User: How does a binder grip a greasy helix flanked by positive charges and loops? That is the problem on this bacterial KikA-like protein.

Target: MDKRERMSKLRTVAKILLMYCIFSSASAFAEGNTKGDPCLAFTCMAGKLQGNEATSGPDCVMGRQSFFEIRIYTPYYNPGATAAARKVFLSTCPMTTISENKNTLELIIQRYGRSFQE

Starting minibinder: PSAEELGERLADTLVKFLRGDISERELTEYVRERHREEPIAALLPITYRYAERRAREAEDEEDRELYAEVATLMAELIEFLARMA

Predicted structure:
Amino acid sequence: MDKRERMSKLRTVAKILLMYCIFSSASAFAEGNTKGDPCLAFTCMAGKLQGNEATSGPDCVMGRQSFFEIRIYTPYYNPGATAAARKVFLSTCPMTTISENKNTLELIIQRYGRSFQE
Amino acid sequence: PSAEELGERLADTLVKFLRGDISERELTEYVRERHREEPIAALLPITYRYAERRAREAEDEEDRELYAEVATLMAELIEFLARMA
């Protein structure tokens, strides 16, 4: 009884929230998920993907940390949702709109998006 | 009010609705007003983290369950919307 009513209310919440979210921009979504700089994170994760020693310094420790600290639980760690949130976060950097960087973004997410930690 | 404050208030309002303290009409109006202040999609990650924290810290079993349900729903919506992007 209580469970059926609760489930009905949860479906109601989902419908109301989705109605307002369908046309929302990725940048609005990513802004609410982390306080890190998405351009720094993208640059540093691209360097990690490519084995670039120039991005191994302390600034990129912070850049990579801002990527990996995005974690979603439902209630256990959810790798799919985590990868999705990380992709949206990096996508807010305008540099990722360039076609070469779009490919790099996809590879970053493919390799690192689901990982719990670095 | 900041986006962070709005997202936290959204979580609390969703819990009130799940408890039966506010009606579906009241919830609909609340969400519409918040959307004018910040896009709802921008609030979802904030609402998720706040609800997840409230569920972990809850002393009351009902609070734990309600905030955990809100957090689970937020994570599902985030995943769905990110796939659409």

Model: It must bury nonpolar surface without stranding polar groups. The starting binder covers target Val13, Leu17 and Cys21, and pairs a glutamate with target Arg6. Every structure and outcome here is a computed prediction, not a laboratory measurement.

User: Binder Ala41 touches target Cys21, and binder Leu77 touches target Leu17 and Leu18. Is binding lost with A41Q plus L77Y?

Model: Yes, predicted binding declines sharply, and no reliable pose emerges. Larger, more polar side chains probably crowd this nonpolar patch, though either mutation could be responsible.

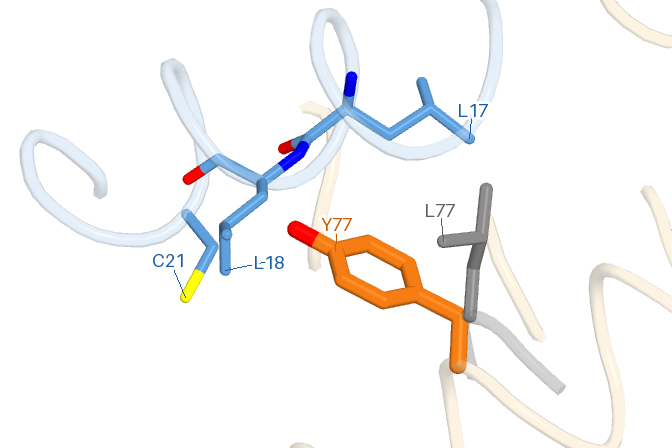
L77Y beside target Leu17, Leu18 and Cys21, with the old side chain gray, the new orange and the target's residues blue. Each close-up shows one of several predicted models, with close polar atoms joined by dashes; a bond that most other predictions lack is treated as absent in the text.

User: Binder Glu65 grazes target Arg6, and binder Ala82 rests on target Ala84. What would you expect from E65R with A82S?

Model: Expect roughly unchanged binding, so the start remains the running best. Serine keeps the Ala84 contact, arginine brings a like charge near Arg6, and binder Pro39 leaves target Ala28. Position 65 may be peripheral enough to tolerate repulsion.

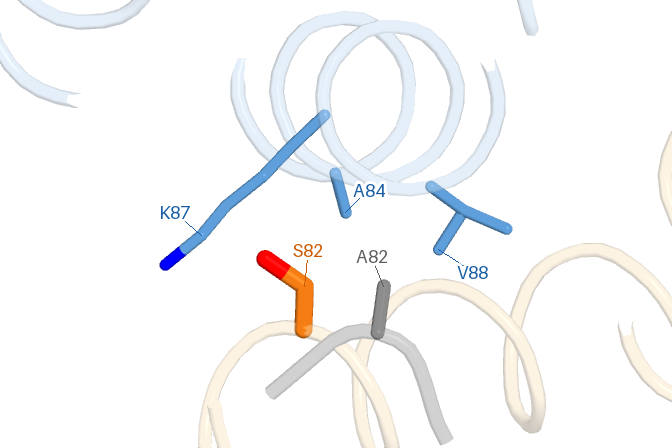
A82S beside target Ala84, Lys87 and Val88.

User: Binder Glu69 lies against target Arg6 and Leu10, forming a salt bridge with the arginine. Would swapping in E69D improve things?

Model: No, it's predicted to be a lateral change and isn't kept. Aspartate retains the salt bridge and the Leu10 contact, suggesting that a shorter acid suffices.

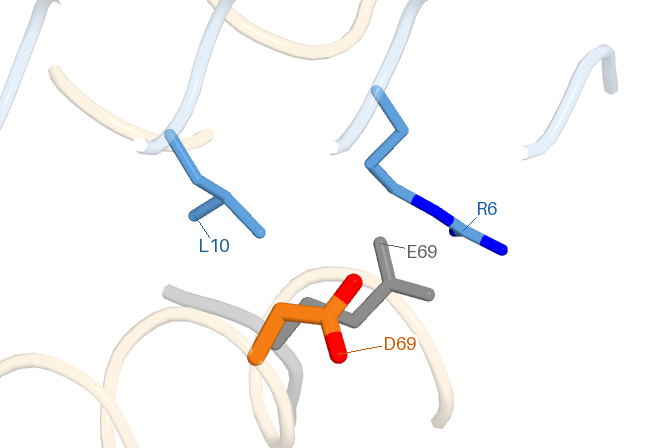
E69D beside target Arg6 and Leu10.

User: Binder Phe17 covers target Lys9, Thr12 and Val13, and it shares a backbone hydrogen bond with Lys9. Tighter or looser after F17A?

Model: Looser, in the prediction, with no dependable placement. A methyl group probably cannot cover the surface that the ring buries.

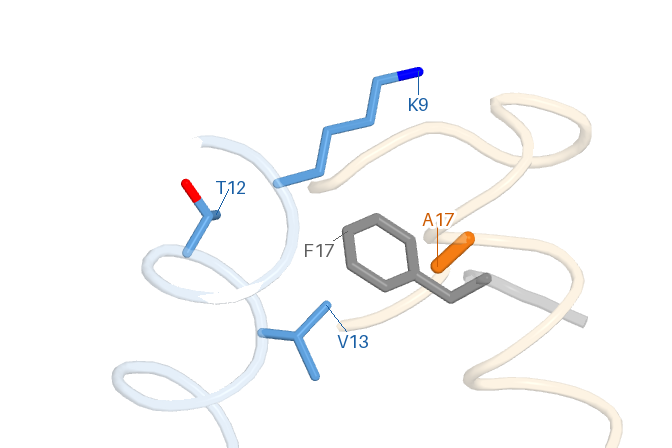
F17A beside target Lys9, Thr12 and Val13.

User: Binder Leu66 meets target Arg6, and binder Leu73 meets target Val13. Does the mutant with L66A and L73F keep, gain or lose binding?

Model: It is expected to lose binding, and its pose is uncertain. Alanine may leave a gap or phenylalanine may crowd the helix; this mutant cannot separate the two.

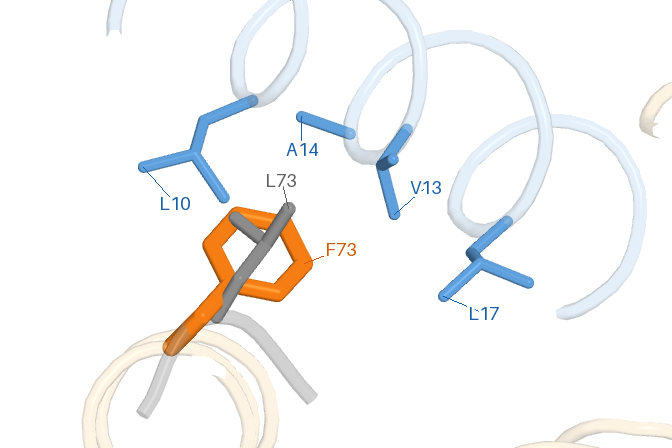
L73F beside target Leu10, Val13, Ala14 and Leu17.

User: Binder Ala42 skims target Ala28, while binder Thr72 has no consistent partner. Better or worse after A42V and T72V?

Model: Neither, predicted binding is similar, and both are dropped. Val42 reaches target Phe89 and Thr92, binder His35 gains target Ser24, and Val72 still lacks a partner. Added contacts need not bring a benefit.

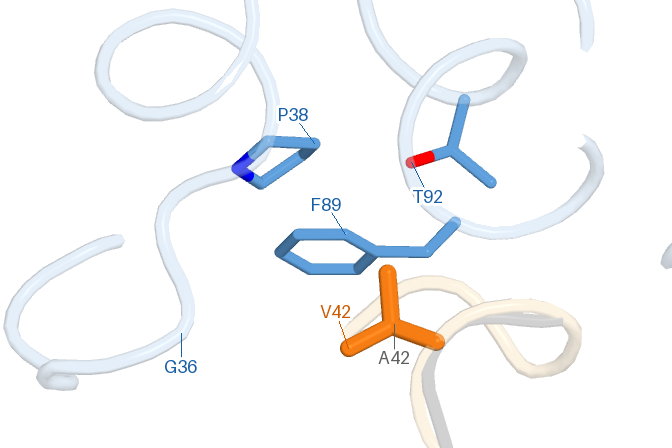
A42V near target Phe89 and Thr92, with the old binder laid onto the new pose.

User: Binder Glu65 only grazes target Arg6. Is binding lost with E65Y?

Model: Yes, predicted binding declines, and the pose becomes unreliable. Arginine is tolerated here alongside A82S, so losing the acid is an unlikely cause. The contacts don't explain this result.

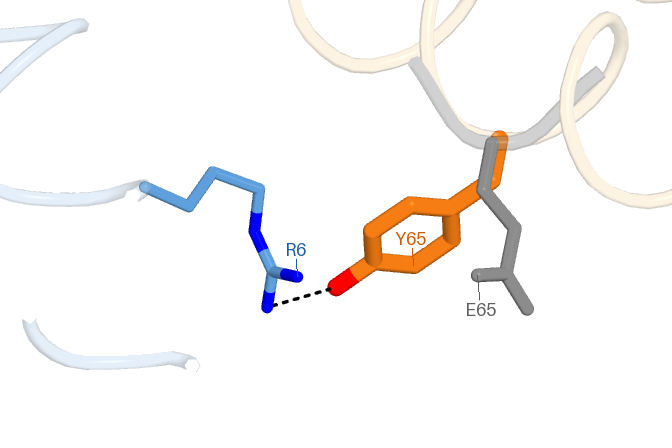
E65Y beside target Arg6.

User: Binder Arg19 brushes target Lys9, and binder His35 leans on target Tyr20. What would you expect from R19K with H35A?

Model: Expect stronger binding, probably, which makes this the running best. Ala35 still touches Tyr20, and Lys19 only grazes target Met1 and Lys9. Binder Ala3 and Glu4 reach target Gly36 and Lys35, respectively, and binder Leu18 gains a backbone hydrogen bond to target Lys9. A smaller residue 35 may let the binder settle differently, but neither mutation can be credited alone.

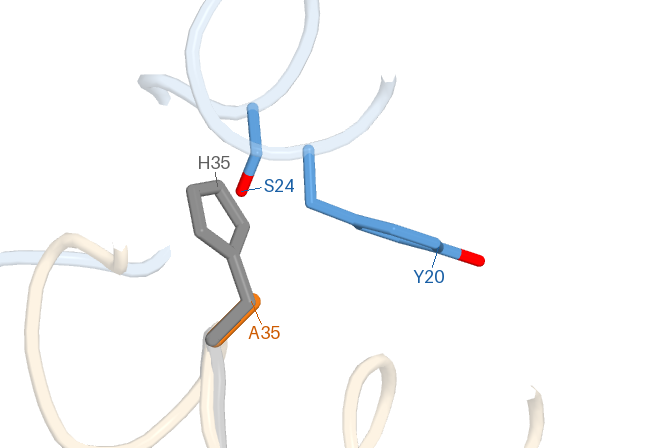
H35A near target Tyr20 and Ser24, with the old binder laid onto the new pose.

User: Binder Phe17 covers target Lys9, Thr12 and Val13, binder Leu18 touches target Lys9 and Leu10, and both backbones bond to Lys9. Would F17G with L18Q improve on the running best?

Model: No, it's a large predicted setback, with no trustworthy pose. Losing the ring probably hurts, as with F17A. Glycine may also loosen the helix, and glutamine replaces a nonpolar side chain.

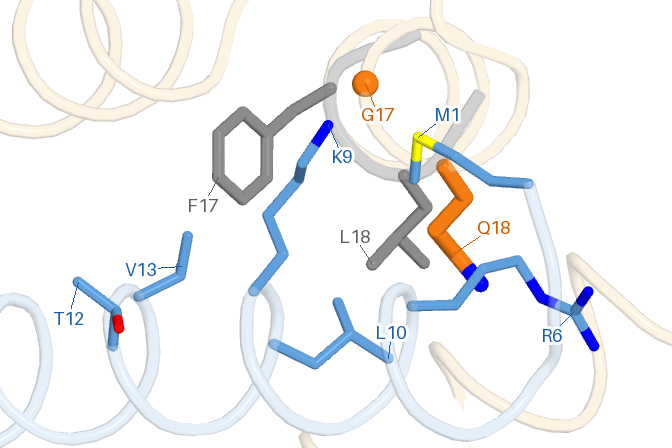
F17G and L18Q beside target Lys9, Leu10, Thr12 and Val13.

User: Binder Leu81 nestles among target Leu18, Cys21 and Val88. Tighter or looser after L81F?

Model: Looser, as modelled. Phenylalanine keeps target Leu18 and Cys21 but loses Val88. The pose shifts, parting binder Ala41 from target Cys21 and binder Ala3 and Glu4 from the target loop. The rigid ring probably fits this space poorly.

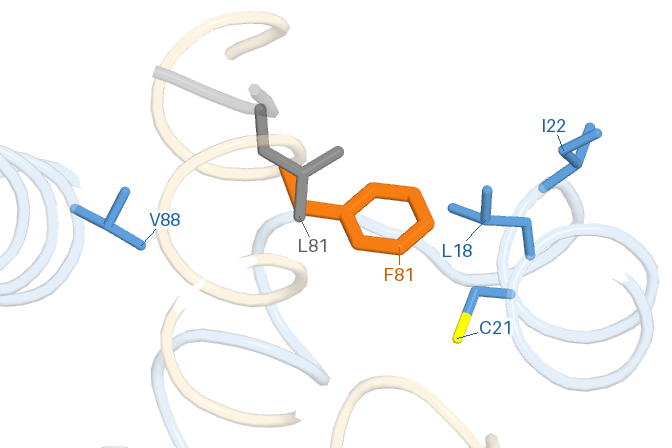
L81F beside target Leu18, Cys21, Ile22 and Val88.

User: Binder Ala82 sits against target Ala84. Does A82V keep, gain or lose binding?

Model: It is expected to lose binding. Valine keeps that contact, but binder Ala3, Glu4 and Ala42 each lose one, and binder Glu38 approaches the like-charged target Glu31. Since serine seems tolerated, branched bulk is the likely problem.

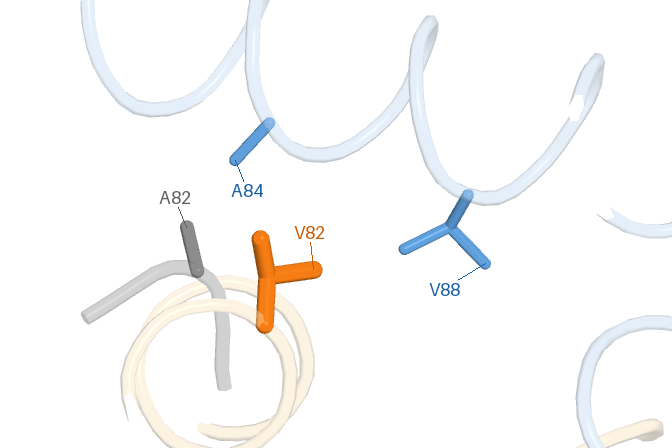
A82V beside target Ala84 and Val88.

User: Binder Glu38, in a loop, only brushes target Ala28, Phe29 and Pro38. Better or worse after E38Y?

Model: Far better, by prediction, and this mutant becomes the running best. Tyr38 hydrogen-bonds to the backbone of target Gly36. Anchoring that loop apparently outweighs contacts lost by binder Glu4, Ile40 and Leu44.

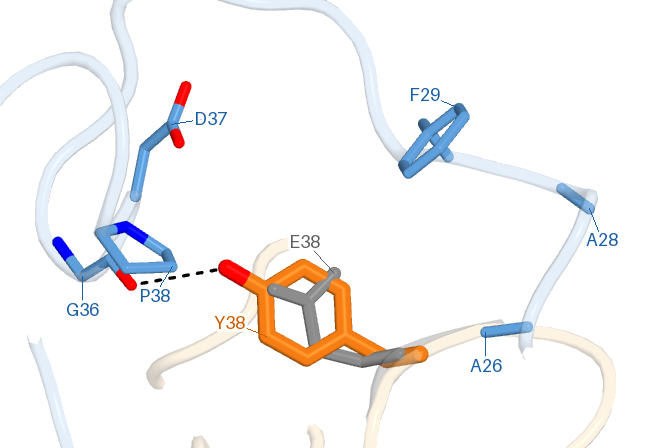
E38Y beside target Ala28, Phe29, Gly36 and Pro38.

User: Binder Tyr48 lies on target Ile72 and hydrogen-bonds to the backbone of target Tyr73. Is binding lost with Y48F?

Model: No, a gain is predicted, and the mutation is kept. Phenylalanine holds Ile72 without the hydrogen bond. Binder Pro39, Ala42 and Pro45 gain target Thr92, Phe89 and Ala85, respectively, while some other contacts lapse. A shorter side chain may let this helix seat better.

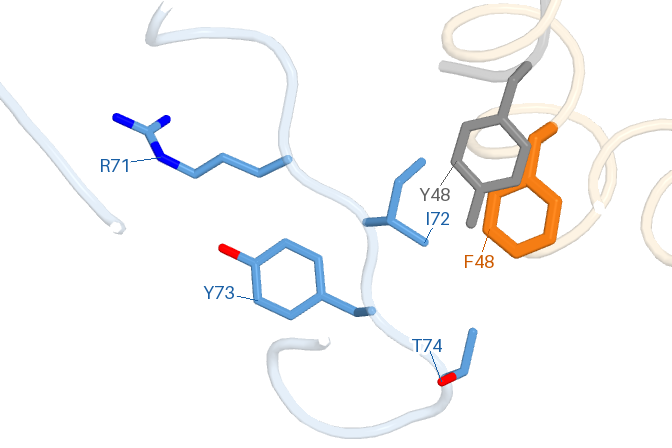
Y48F beside target Ile72 and Tyr73.

User: Binder Tyr38 rests on target Gly36 and bonds to its backbone. What would you expect from Y38D?

Model: Expect much weaker binding. Aspartate finds no lasting partner, and the pose shifts, pulling binder Pro39 and Ala42 off target Thr92 and Phe89. Like glutamate, it lacks tyrosine's reach and hydrogen-bond donor, which probably explains the loss.

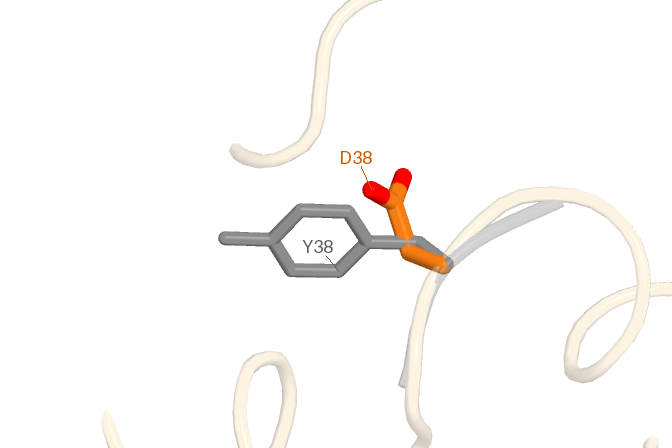
Y38D with the old binder laid onto the new pose and no target residue close enough to draw.

User: Binder Phe17 still covers target Lys9, Thr12 and Val13. Would swapping in F17Y be an improvement?

Model: No, it's a lateral change in the prediction, so Phe17 stays. Tyrosine covers the same residues, with a backbone hydrogen bond to Lys9. The ring seems to be what matters.

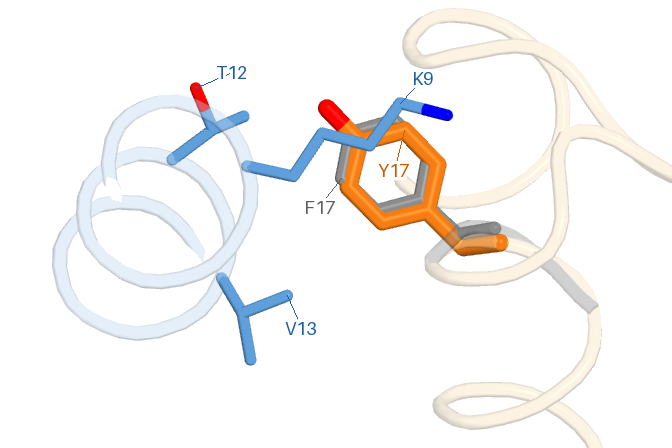
F17Y beside target Lys9, Thr12 and Val13.

User: Binder Ala41 touches target Cys21. Tighter or looser after A41I?

Model: Far looser, as computed. Isoleucine adds target Val88 and Phe89, but binder Tyr38 loses its hydrogen bond and binder Pro39 leaves target Thr92. Bulk here probably wedges the surfaces out of register, which would also fit the mutant containing A41Q.

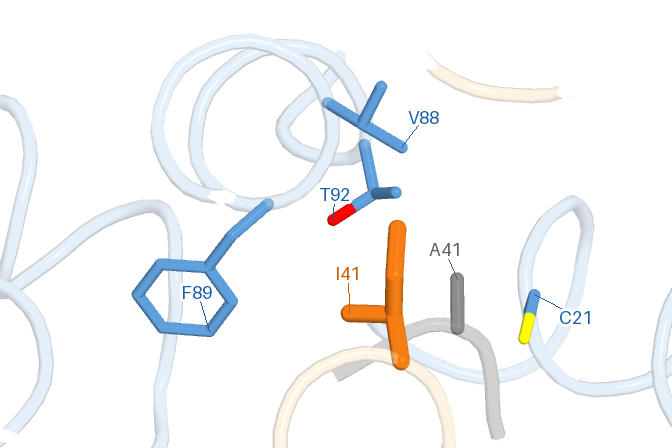
A41I beside target Cys21, Val88 and Phe89.

User: Binder Ala42 meets target Phe89. Does A42R keep, gain or lose binding?

Model: It is expected to lose heavily. Arginine lies on target Phe29 instead, the pose shifts, and binder Tyr38 loses its bond to target Gly36. A site that accepts valine apparently cannot house a long, charged chain.

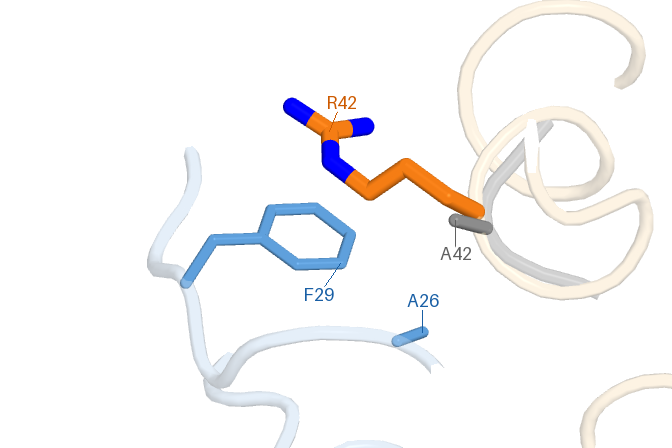
A42R near target Ala26 and Phe29, with the old binder laid onto the new pose.

User: Binder Pro39 sits against target Thr92. Better or worse after P39M?

Model: Much worse, according to the prediction. Methionine keeps Thr92, but hydrogen bonds from binder Tyr38 to target Gly36 and from binder Ala85 to target Lys87 disappear. Proline's rigidity may hold the loop that aims Tyr38.

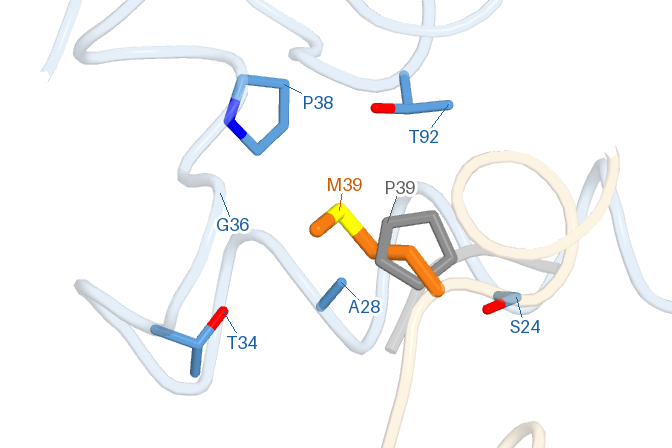
P39M beside target Ala28, Gly36 and Thr92.

User: Binder Phe48 lies on target Ile72. Is binding lost with F48H?

Model: No, predicted binding improves, and the mutation is kept. Histidine holds Ile72 and restores the bond to target Tyr73's backbone. Binder Arg49 bonds to the backbone of target Glu69, though bonds to target Lys87 are lost. Histidine may offer tyrosine's hydrogen bonding in a more compact ring.

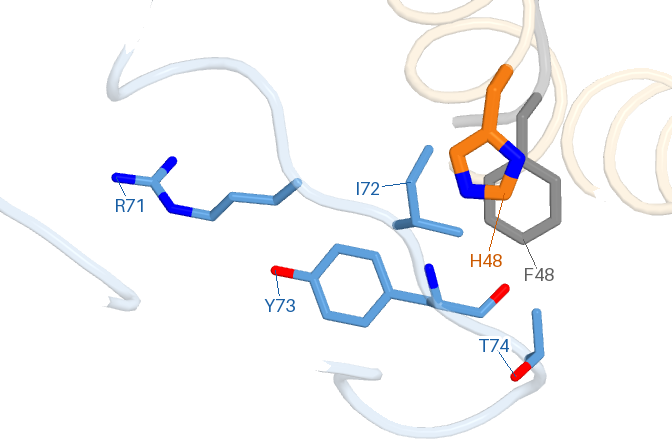
F48H beside target Ile72 and Tyr73.

User: Which design is best overall, and what does this target want?

Model: The best carries R19K, H35A, E38Y and Y48H, and is predicted to bind far better than the start: PSAEELGERLADTLVKFLKGDISERELTEYVRERAREYPIAALLPITHRYAERRAREAEDEEDRELYAEVATLMAELIEFLARMA

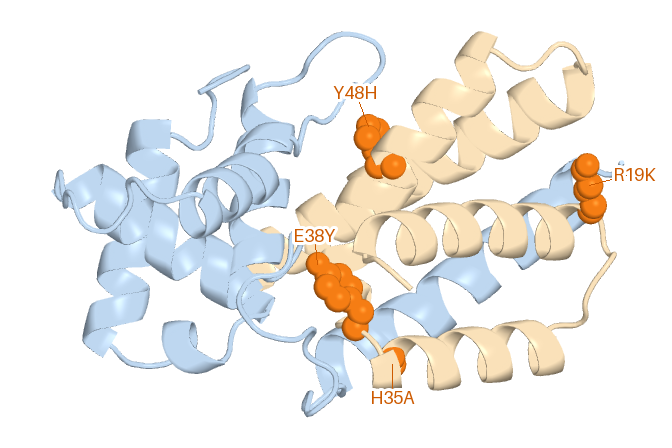
The final complex, target pale blue and binder pale orange, with side chains that differ from the start as orange spheres.

The predictions favor a nonpolar face along the target helix, with an aromatic ring at binder position 17 and leucine at 81. Either acid at binder position 69 can pair with target Arg6. At the target's loops they favor rings that hydrogen-bond to backbone: binder Tyr38, with Pro39 beside it, and binder His48. Binder positions 41, 42 and 82 are best kept small. The predictions disfavor an acid at 38, stripping the ring from 17, and added bulk that gains local contacts while displacing the rest of the interface.